Side-chain edits in a minibinder against a bacterial phosphatase

Target, a bacterial phosphatase: MDFLCQAIIFDVDGVLIDSDPVAERHWRAWADRHGVDFEAIARIHHGRPTVETIRQVAPHVDAAQEAHLKETAEADDTEGLRLYPGVKELLAGLPRDRWGVATSGTRRTVSLRFPHLELPEPSVMVTADDVQRGKPAPDPYLLAAERMGLAPADCLVIEDAPAGVEAAKAAGAKIIAVTTTNRAEDLGLADAIAPALDALQITVGPQGLRVHVNGAV

Starting binder: MEPEREESIAQLIDPREPDAVEQALARMKELVEEMREMGKEVLGTSEILRRYIKDLDGKLLLVLEASVRYR

A model of the two together, with the target as the first chain:
Amino acid sequence: MDFLCQAIIFDVDGVLIDSDPVAERHWRAWADRHGVDFEAIARIHHGRPTVETIRQVAPHVDAAQEAHLKETAEADDTEGLRLYPGVKELLAGLPRDRWGVATSGTRRTVSLRFPHLELPEPSVMVTADDVQRGKPAPDPYLLAAERMGLAPADCLVIEDAPAGVEAAKAAGAKIIAVTTTNRAEDLGLADAIAPALDALQITVGPQGLRVHVNGAV
Amino acid sequence: MEPEREESIAQLIDPREPDAVEQALARMKELVEEMREMGKEVLGTSEILRRYIKDLDGKLLLVLEASVRYR
């Protein structure tokens, strides 16, 4: 299955950066302090801003303050961070104006982690700090497309989480999901599903980008 | 008048290496100049296509390629 686009908008966590060890460590500590079941957090937190997850699982706390405290502590924690296979090669080979990122993380977190992992700085980066509504609302992907000077329909989003797939779909972007953190059964709104980012066959040419997904049904 | 011909030029690189893309683009320009030095009349060069391939170890590599029309 082939997708034609003018740019790719990457989610960060679960697509570019494997941050689950850091995220899990900090969510477990937070859940213990607040008497919340970690499994309730684990089911929903991928692809969502921290504040929205806290509002859902602990409506009695000051979600903005708790999210700030957790994310501030988490931003400096790099233990266990790694890149998914092929990420460095892919981003190094894409023209700067052909890709950007949209993440539910904060600008602080991404701005510390990208240099730490030796990733190129995106020309367009949309974070939780940039939007009133995070994923599954379309706002992050609408803003990313706008900042790239493109219609959302000319963008291809790559996501790992149901909330992010829903956001991309609602924005009117093309959407490929990767099964890094969620099962294919939970990603059914995506236009295609791939096992990993490096399973995509990507070509950059005069008409834009072509992305081929093998065996996508 | 000599018939037009078309030849592919390419560079296979590891895009993680420092300045690898810039060096490959420069080398592709050198290949076109080498064709001129051999006496070929270069009529045009296509836009450069970039595509990813995997090597035998599964490592992602980048191919830059173009076609050159000449006579």
């Amino acid at each position: 299955m082939d997708f034609l686009c003018q740019a790719i908008i990457f989610d960060v966590d679960g697509v570019l950066i494997d941050s689950d060890p850091v995220a899990e460590r900090h969510w477990r500590a937070w859940a213990d302090r607040h008497g919340v079941d970690f499994e309730a957090i684990a089911r929903i937190h991928h692809g969502r801003p921290t504040v929205e997850t806290i509002r859902q699982v602990a409506p009695h706390v000051d979600a903005a303050q708790e999210a700030h405290l957790k994310e501030t502590a988490e931003a400096d924690d790099t233990e266990g961070l790694r890149l998914y296979p092929g990420v460095k090669e892919l981003l190094a080979g894409l023209p700067r104006d052909r890709w950007g990122v949209a993440t539910s993380g904060t600008r602080r977190t991404v701005s510390l982690r990208f240099p730490h992992l030796e990733l190129p700085e995106p020309s367009v980066m949309v974070t939780a700090d940039d939007v009133q509504r995070g994923k599954p609302a379309p706002d992050p992907y609408l803003l990313a497309a706008e900042r790239m000077g493109l219609a959302p329909a000319d963008c291809l989003v790559i996501e790992d989480a149901p909330a992010g797939v829903e956001a991309a779909k609602a924005a009117g972007a093309k959407i490929i999901a990767v099964t890094t953190t969620n099962r294919a059964e939970d990603l059914g709104l995506a236009d295609a599903i791939a096992p990993a980012l490096d399973a995509l066959q990507i070509t950059v040419g005069p008409q834009g980008l072509r992305v081929h997904v093998n065996g996508a049904v | 008048m000599e018939p037009e011909r078309e030849e592919s030029i390419a560079q296979l690189i590891d895009p993680r290496e420092p300045d690898a893309v810039e060096q490959a683009l420069a080398r592709m320009k050198e290949l076109v100049e080498e064709m001129r030095e051999m006496g070929k009349e270069v009529l045009g060069t296509s836009e450069i296509l970039r595509r990813y391939i995997k090597d035998l170890d599964g490592k992602l590599l980048l191919v830059l390629e173009a076609s050159v029309r000449y006579r």

Every structure and effect described here comes from a computer prediction of the interface, not from measurement.

Trial 1. The variant with binder Arg50 to Gly behaves in the prediction as a severely compromised binder beside its parent, the best design so far, here the starting sequence. Arg50, on the binder's third strand, hydrogen-bonds to the backbone of target Gly93, lies against Pro95 and Val204, and pairs backbone to backbone with Val204. With glycine there is no reliable placement on the target, probably because it both removes the side chain and loosens the strand.

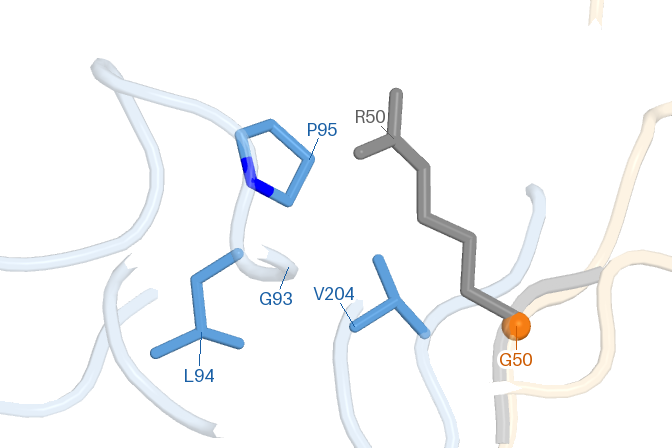
Arg50 to Gly on the parent's pose, with the old side chain gray, the new residue orange, and target Gly93, Leu94, Pro95 and Val204 blue. Dashes in these pictures mark polar contacts in a single prediction; a bond that most other predictions lack is treated as absent in the text.

Trial 2. Pro15 to His appears to impair predicted binding greatly. The proline sits in a binder loop and rests on Glu89 and Ala92 of a target helix. Its compact ring may both fit that surface and fix the shape of the loop, jobs a larger, polar histidine would do poorly.

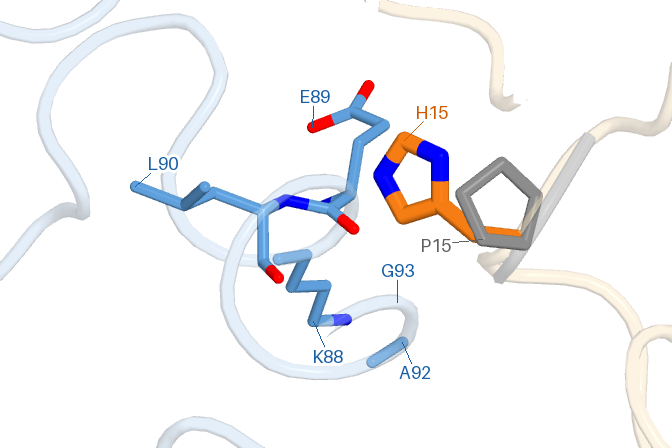
Pro15 to His on the parent's pose, with target Lys88, Glu89, Leu90, Ala92 and Gly93.

Trial 3. With Arg16 to His, the binder may well bind far less avidly, according to the prediction. Arg16, in the same binder loop, lies against target Lys88 and Glu89 and forms a salt bridge with the glutamate. The variant has no trustworthy docked structure to inspect, but a rigid ring may fit badly against this part of the helix.

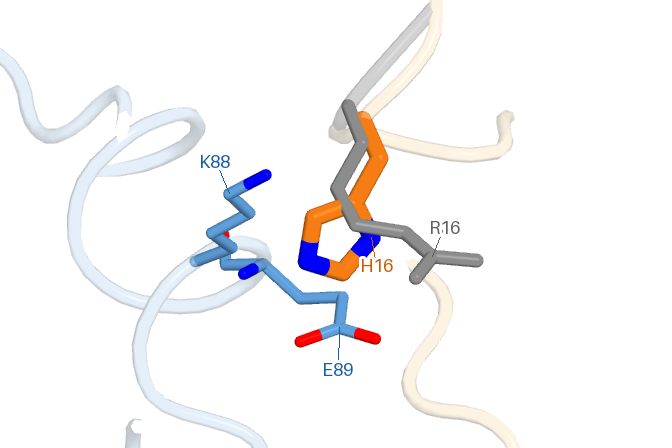
Arg16 to His on the parent's pose, beside target Lys88 and Glu89.

Trial 4. With Arg16 to Asn, the modelled binder holds the target much less firmly. A short, neutral amide replaces the arginine that reaches target Lys88 and Glu89, and no dependable complex emerges. Charge and shape change together, so their effects cannot be separated here.

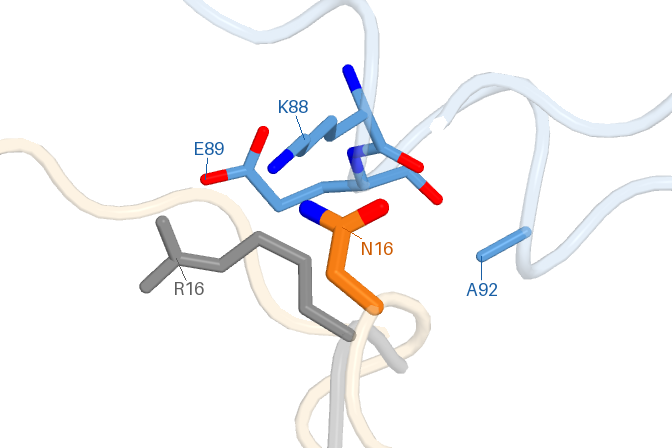
Arg16 to Asn on the parent's pose, beside target Lys88, Glu89 and Ala92.

Trial 5. Arg16 to Lys yields a binder that, compared to the parent, is predicted to grip the target far less firmly. Lysine keeps the positive charge and could in principle still pair with target Glu89, yet the binder cannot be placed with any certainty. A positive charge at this position is evidently not sufficient.

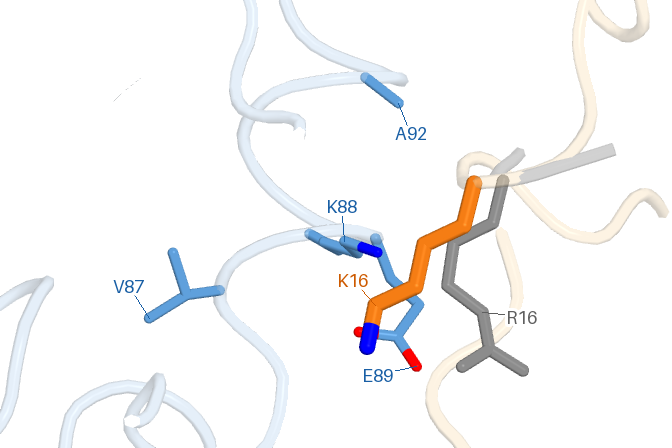
Arg16 to Lys on the parent's pose, with target Val87, Lys88, Glu89 and Ala92.

Trial 6. Introduced into this binder, Glu47 to Met is a major setback for computed binding. Glu47, in a loop just before the third strand, leans on target Pro206 and makes no salt bridge with the target. Methionine would seem a reasonable neighbour for proline, so this contact does not explain the loss.

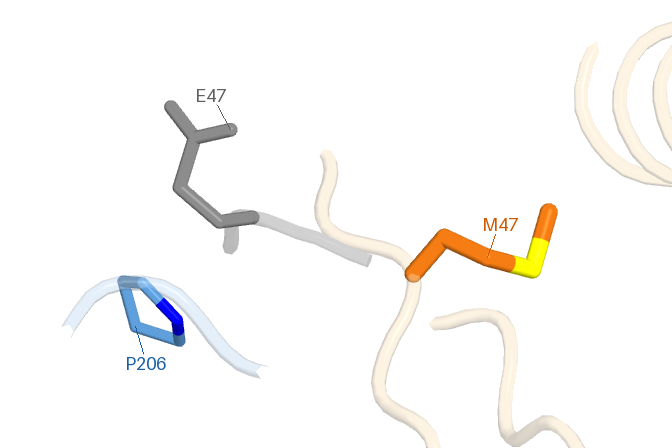
Glu47 to Met on the parent's pose, next to target Pro206.

Trial 7. Variant Lys54 to Asn behaves as a badly compromised binder in the model. From the third strand, Lys54 lies against target Asp198, forms a salt bridge with it and hydrogen-bonds to its backbone. Asparagine is uncharged and shorter, and probably cannot maintain this anchor.

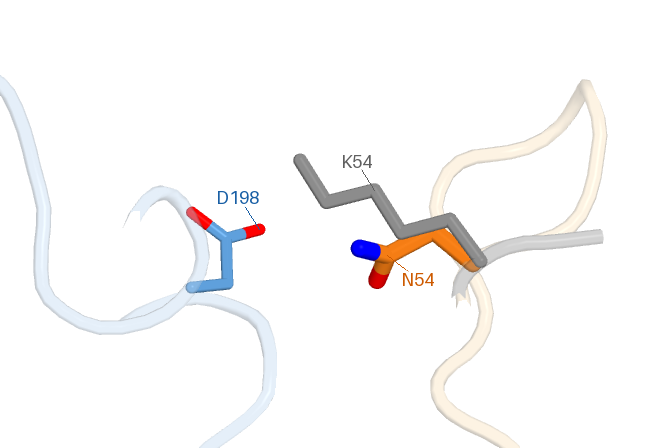
Lys54 to Asn on the parent's pose, next to target Asp198.

Trial 8. Ile48 to Met appears to impair modelled binding severely. This binder loop residue only grazes target Val204, so its contacts hardly account for the result. The branched isoleucine might help shape the entry into the third strand, but that is conjecture.

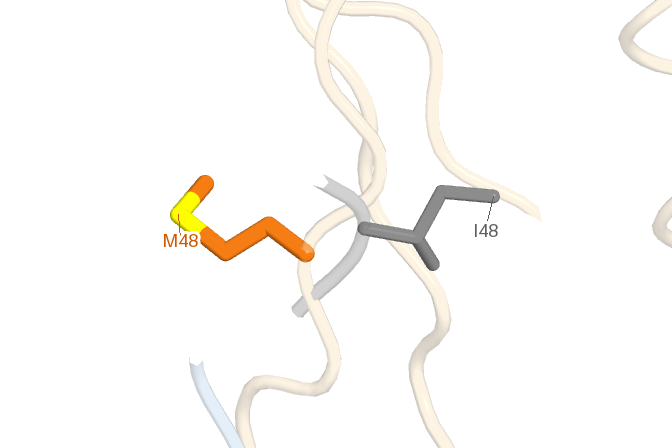
Ile48 to Met on the parent's pose, with no target residue near enough to draw.

Trial 9. With Leu60 to His, the binder is expected to bind much less avidly. Leu60, on the fourth strand, covers target Gly86 and Glu89, whereas the variant finds no convincing position. Glycine leaves the target's backbone exposed, and leucine probably fits over it better than a flat, polar ring.

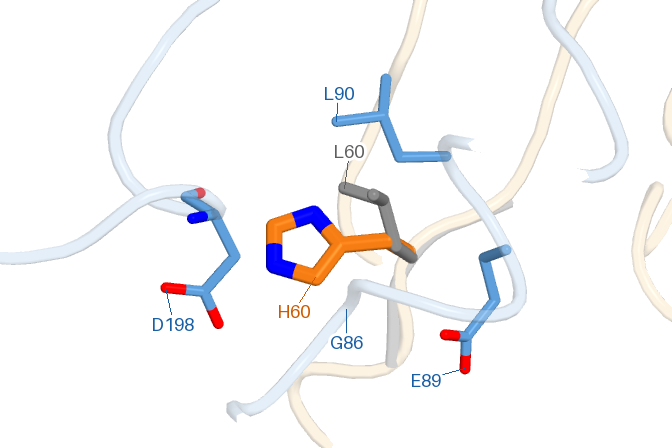
Leu60 to His on the parent's pose, with target Gly86, Glu89, Leu90 and Asp198.

Trial 10. With Tyr52 to Phe, the binder is predicted to hold the target more firmly, and this variant becomes the parent. Tyr52, on the third strand, sits against target Leu90, Gly93 and Ile202 and hydrogen-bonds to the backbone of Leu90 and Leu94. Phenylalanine gives up those hydroxyl bonds, keeps the packing and the backbone pairing with Ile202, and now packs against Leu94 too. This largely nonpolar site seems to prefer a plain ring, perhaps because the hydrogen bonds do not repay the cost of burying a hydroxyl.

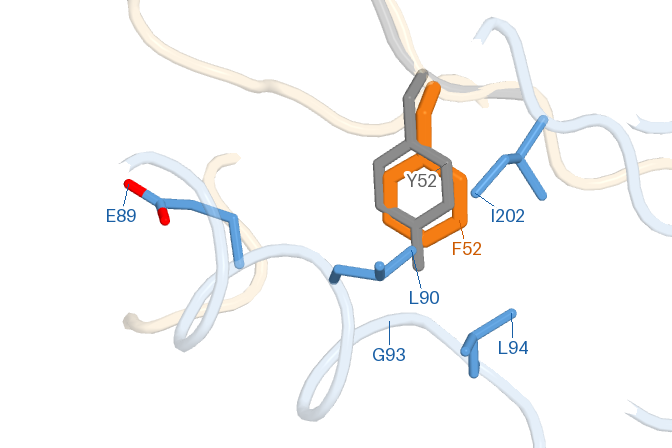
Tyr52 to Phe among target Glu89, Leu90, Gly93, Leu94 and Ile202.

Trial 11. Leu62 to Arg yields a binder whose computed grip is far weaker than that of the new parent. Leu62, on the fourth strand, lies on target Gly93. Such a close approach to the helix probably leaves a long, charged side chain with little room and little access to water.

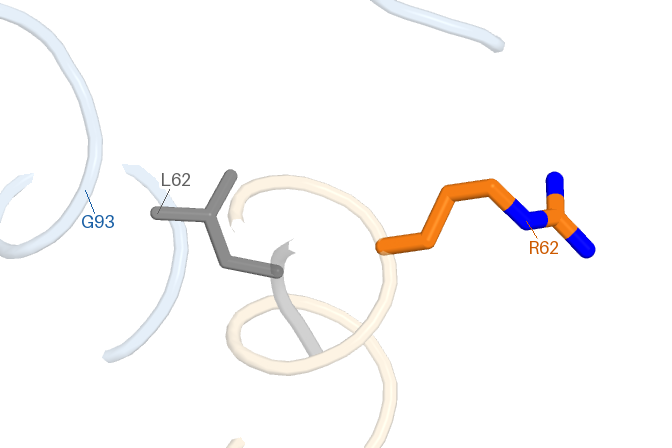
Leu62 to Arg on the parent's pose, next to target Gly93.

Trial 12. Introduced into this binder, Asp14 to Asn is a neutral change for predicted binding, and it is not carried forward. Either residue in this loop position merely brushes target Glu89. In the variant, binder Arg16 also comes near the like-charged target Lys88. The charge at position 14 seems to matter little, or else small effects cancel.

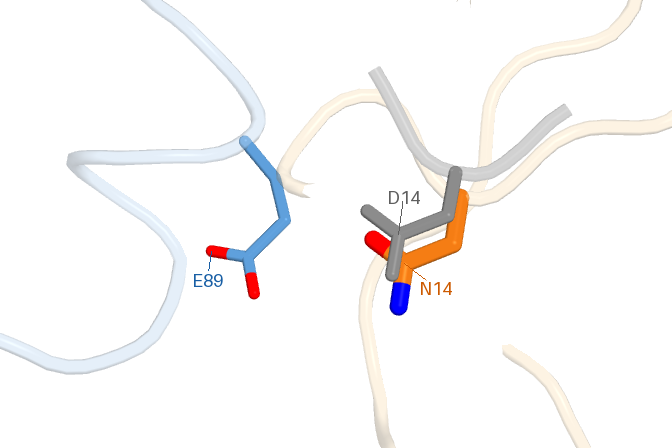
Asp14 to Asn, near target Glu89.

Trial 13. Variant Leu49 to Lys is modelled as a heavily compromised binder. Leu49, on the third strand, rests against Thr203 on the target's strand, and with lysine the docking becomes uncertain. Leucine probably suits the nonpolar part of the threonine, which offers lysine no opposite charge.

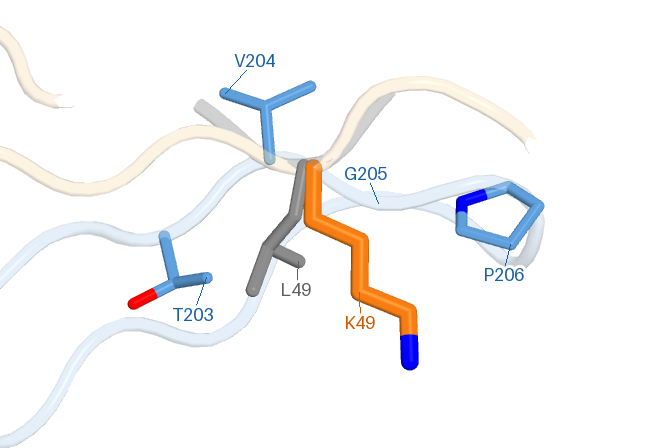
Leu49 to Lys on the parent's pose, with target Thr203, Val204, Gly205 and Pro206.

Trial 14. Phe52 to Val appears to impair predicted binding sharply. The parent's ring touches target Leu90, Gly93, Leu94 and Ile202, while the valine variant has no well-defined position. Valine is nonpolar and comfortable in a strand, so the likely problem is that it is too short to fill the site.

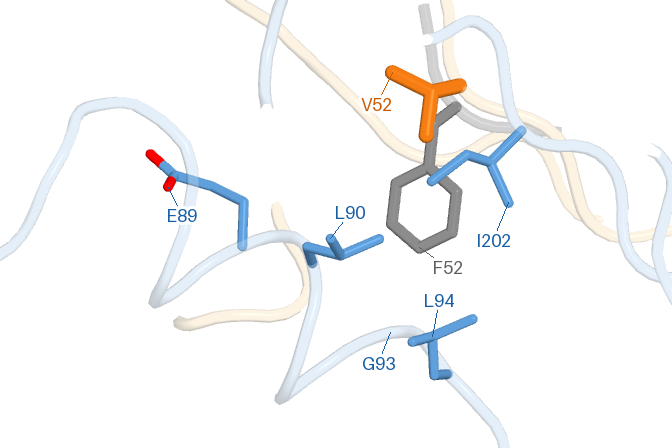
Phe52 to Val on the parent's pose, among target Glu89, Leu90, Gly93, Leu94 and Ile202.

Trial 15. With Arg16 to Asp, the prediction is that the binder may well bind far less avidly. The arginine's salt bridge with target Glu89 is no longer possible, and no credible complex forms. Placing a carboxylate near that glutamate plausibly adds repulsion.

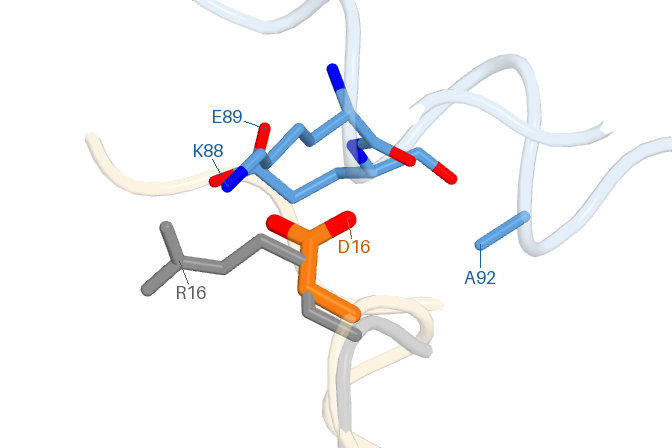
Arg16 to Asp on the parent's pose, beside target Lys88, Glu89 and Ala92.

Trial 16. With Arg16 to Ser, the modelled binder holds the target more firmly, and the edit joins Phe52 in the parent. Serine loses the salt bridge but still lies against target Lys88 and Glu89. Binder Lys59 now forms a salt bridge with Glu89 and binder Pro15 gains contact with target Gly93, although binder Asp14 comes close to the like-charged Glu89. A very small, neutral residue may let the loop settle while Lys59 takes over the charge pairing. His, Asn and Lys were tried alongside Tyr52, so they are not strictly comparable.

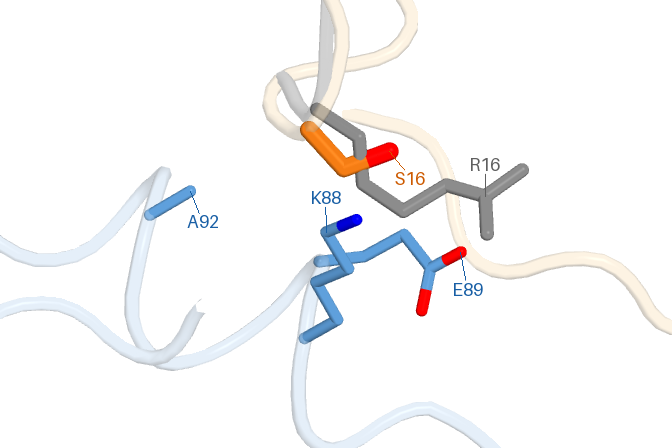
Arg16 to Ser, beside target Lys88, Glu89 and Ala92.

Trial 17. Leu60 to Thr yields a binder expected to grip the target much less firmly than the parent. Leu60 here touches target Gly86, Glu89 and Leu90, and the shorter, more polar threonine probably cannot cover that patch. Together with the histidine result, this suggests a need for nonpolar bulk.

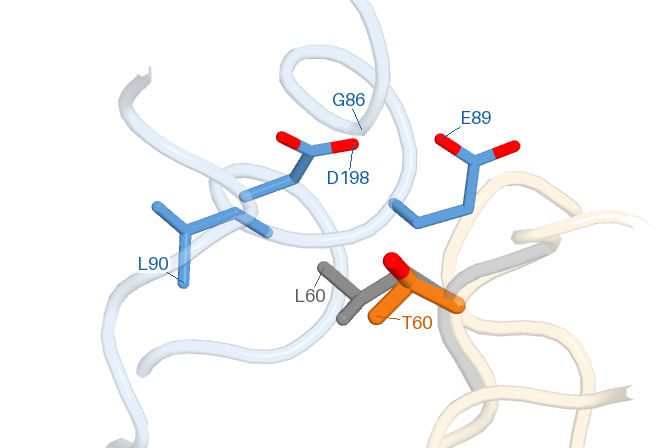
Leu60 to Thr on the parent's pose, with target Gly86, Glu89, Leu90 and Asp198.

The best design of the series carries Tyr52 to Phe and Arg16 to Ser. It ranks far above the start in predicted binding, and its interface is modelled with confidence.

Final binder: MEPEREESIAQLIDPSEPDAVEQALARMKELVEEMREMGKEVLGTSEILRRFIKDLDGKLLLVLEASVRYR

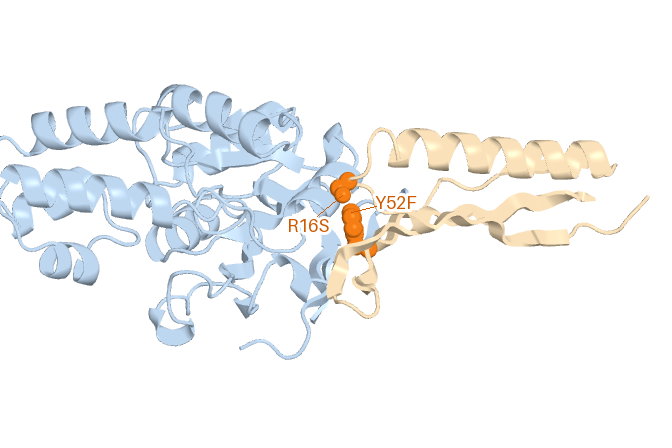
The final complex, with the target pale blue, the binder pale orange, and the changed side chains, Ser16 and Phe52, as orange spheres.

The predictions favor a binder that pairs its third strand with the backbone of target Ile202 and Val204 and covers the neighbouring helix around Gly93. At the centre, binder position 52 does best with a large, nonpolar ring: phenylalanine outranks tyrosine, and valine falls far behind. Along that strand, the preferred residues are Leu49 against target Thr203, Arg50 reaching the backbone of target Gly93, and a positive Lys54 at target Asp198. Binder Leu60 and Leu62 supply nonpolar cover from the fourth strand.

In the binder's loop, the predictions favor Pro15 followed by a small, neutral Ser16, with Lys59 on the fourth strand pairing with target Glu89. Position 14 accepts either Asp or Asn. They disfavor glycine at 50, asparagine at 54, histidine at 15, the polar or charged replacements tried for the three leucines, and His, Asn, Lys or Asp at 16. Methionine is also best avoided at 47 and 48, for reasons the contacts do not reveal.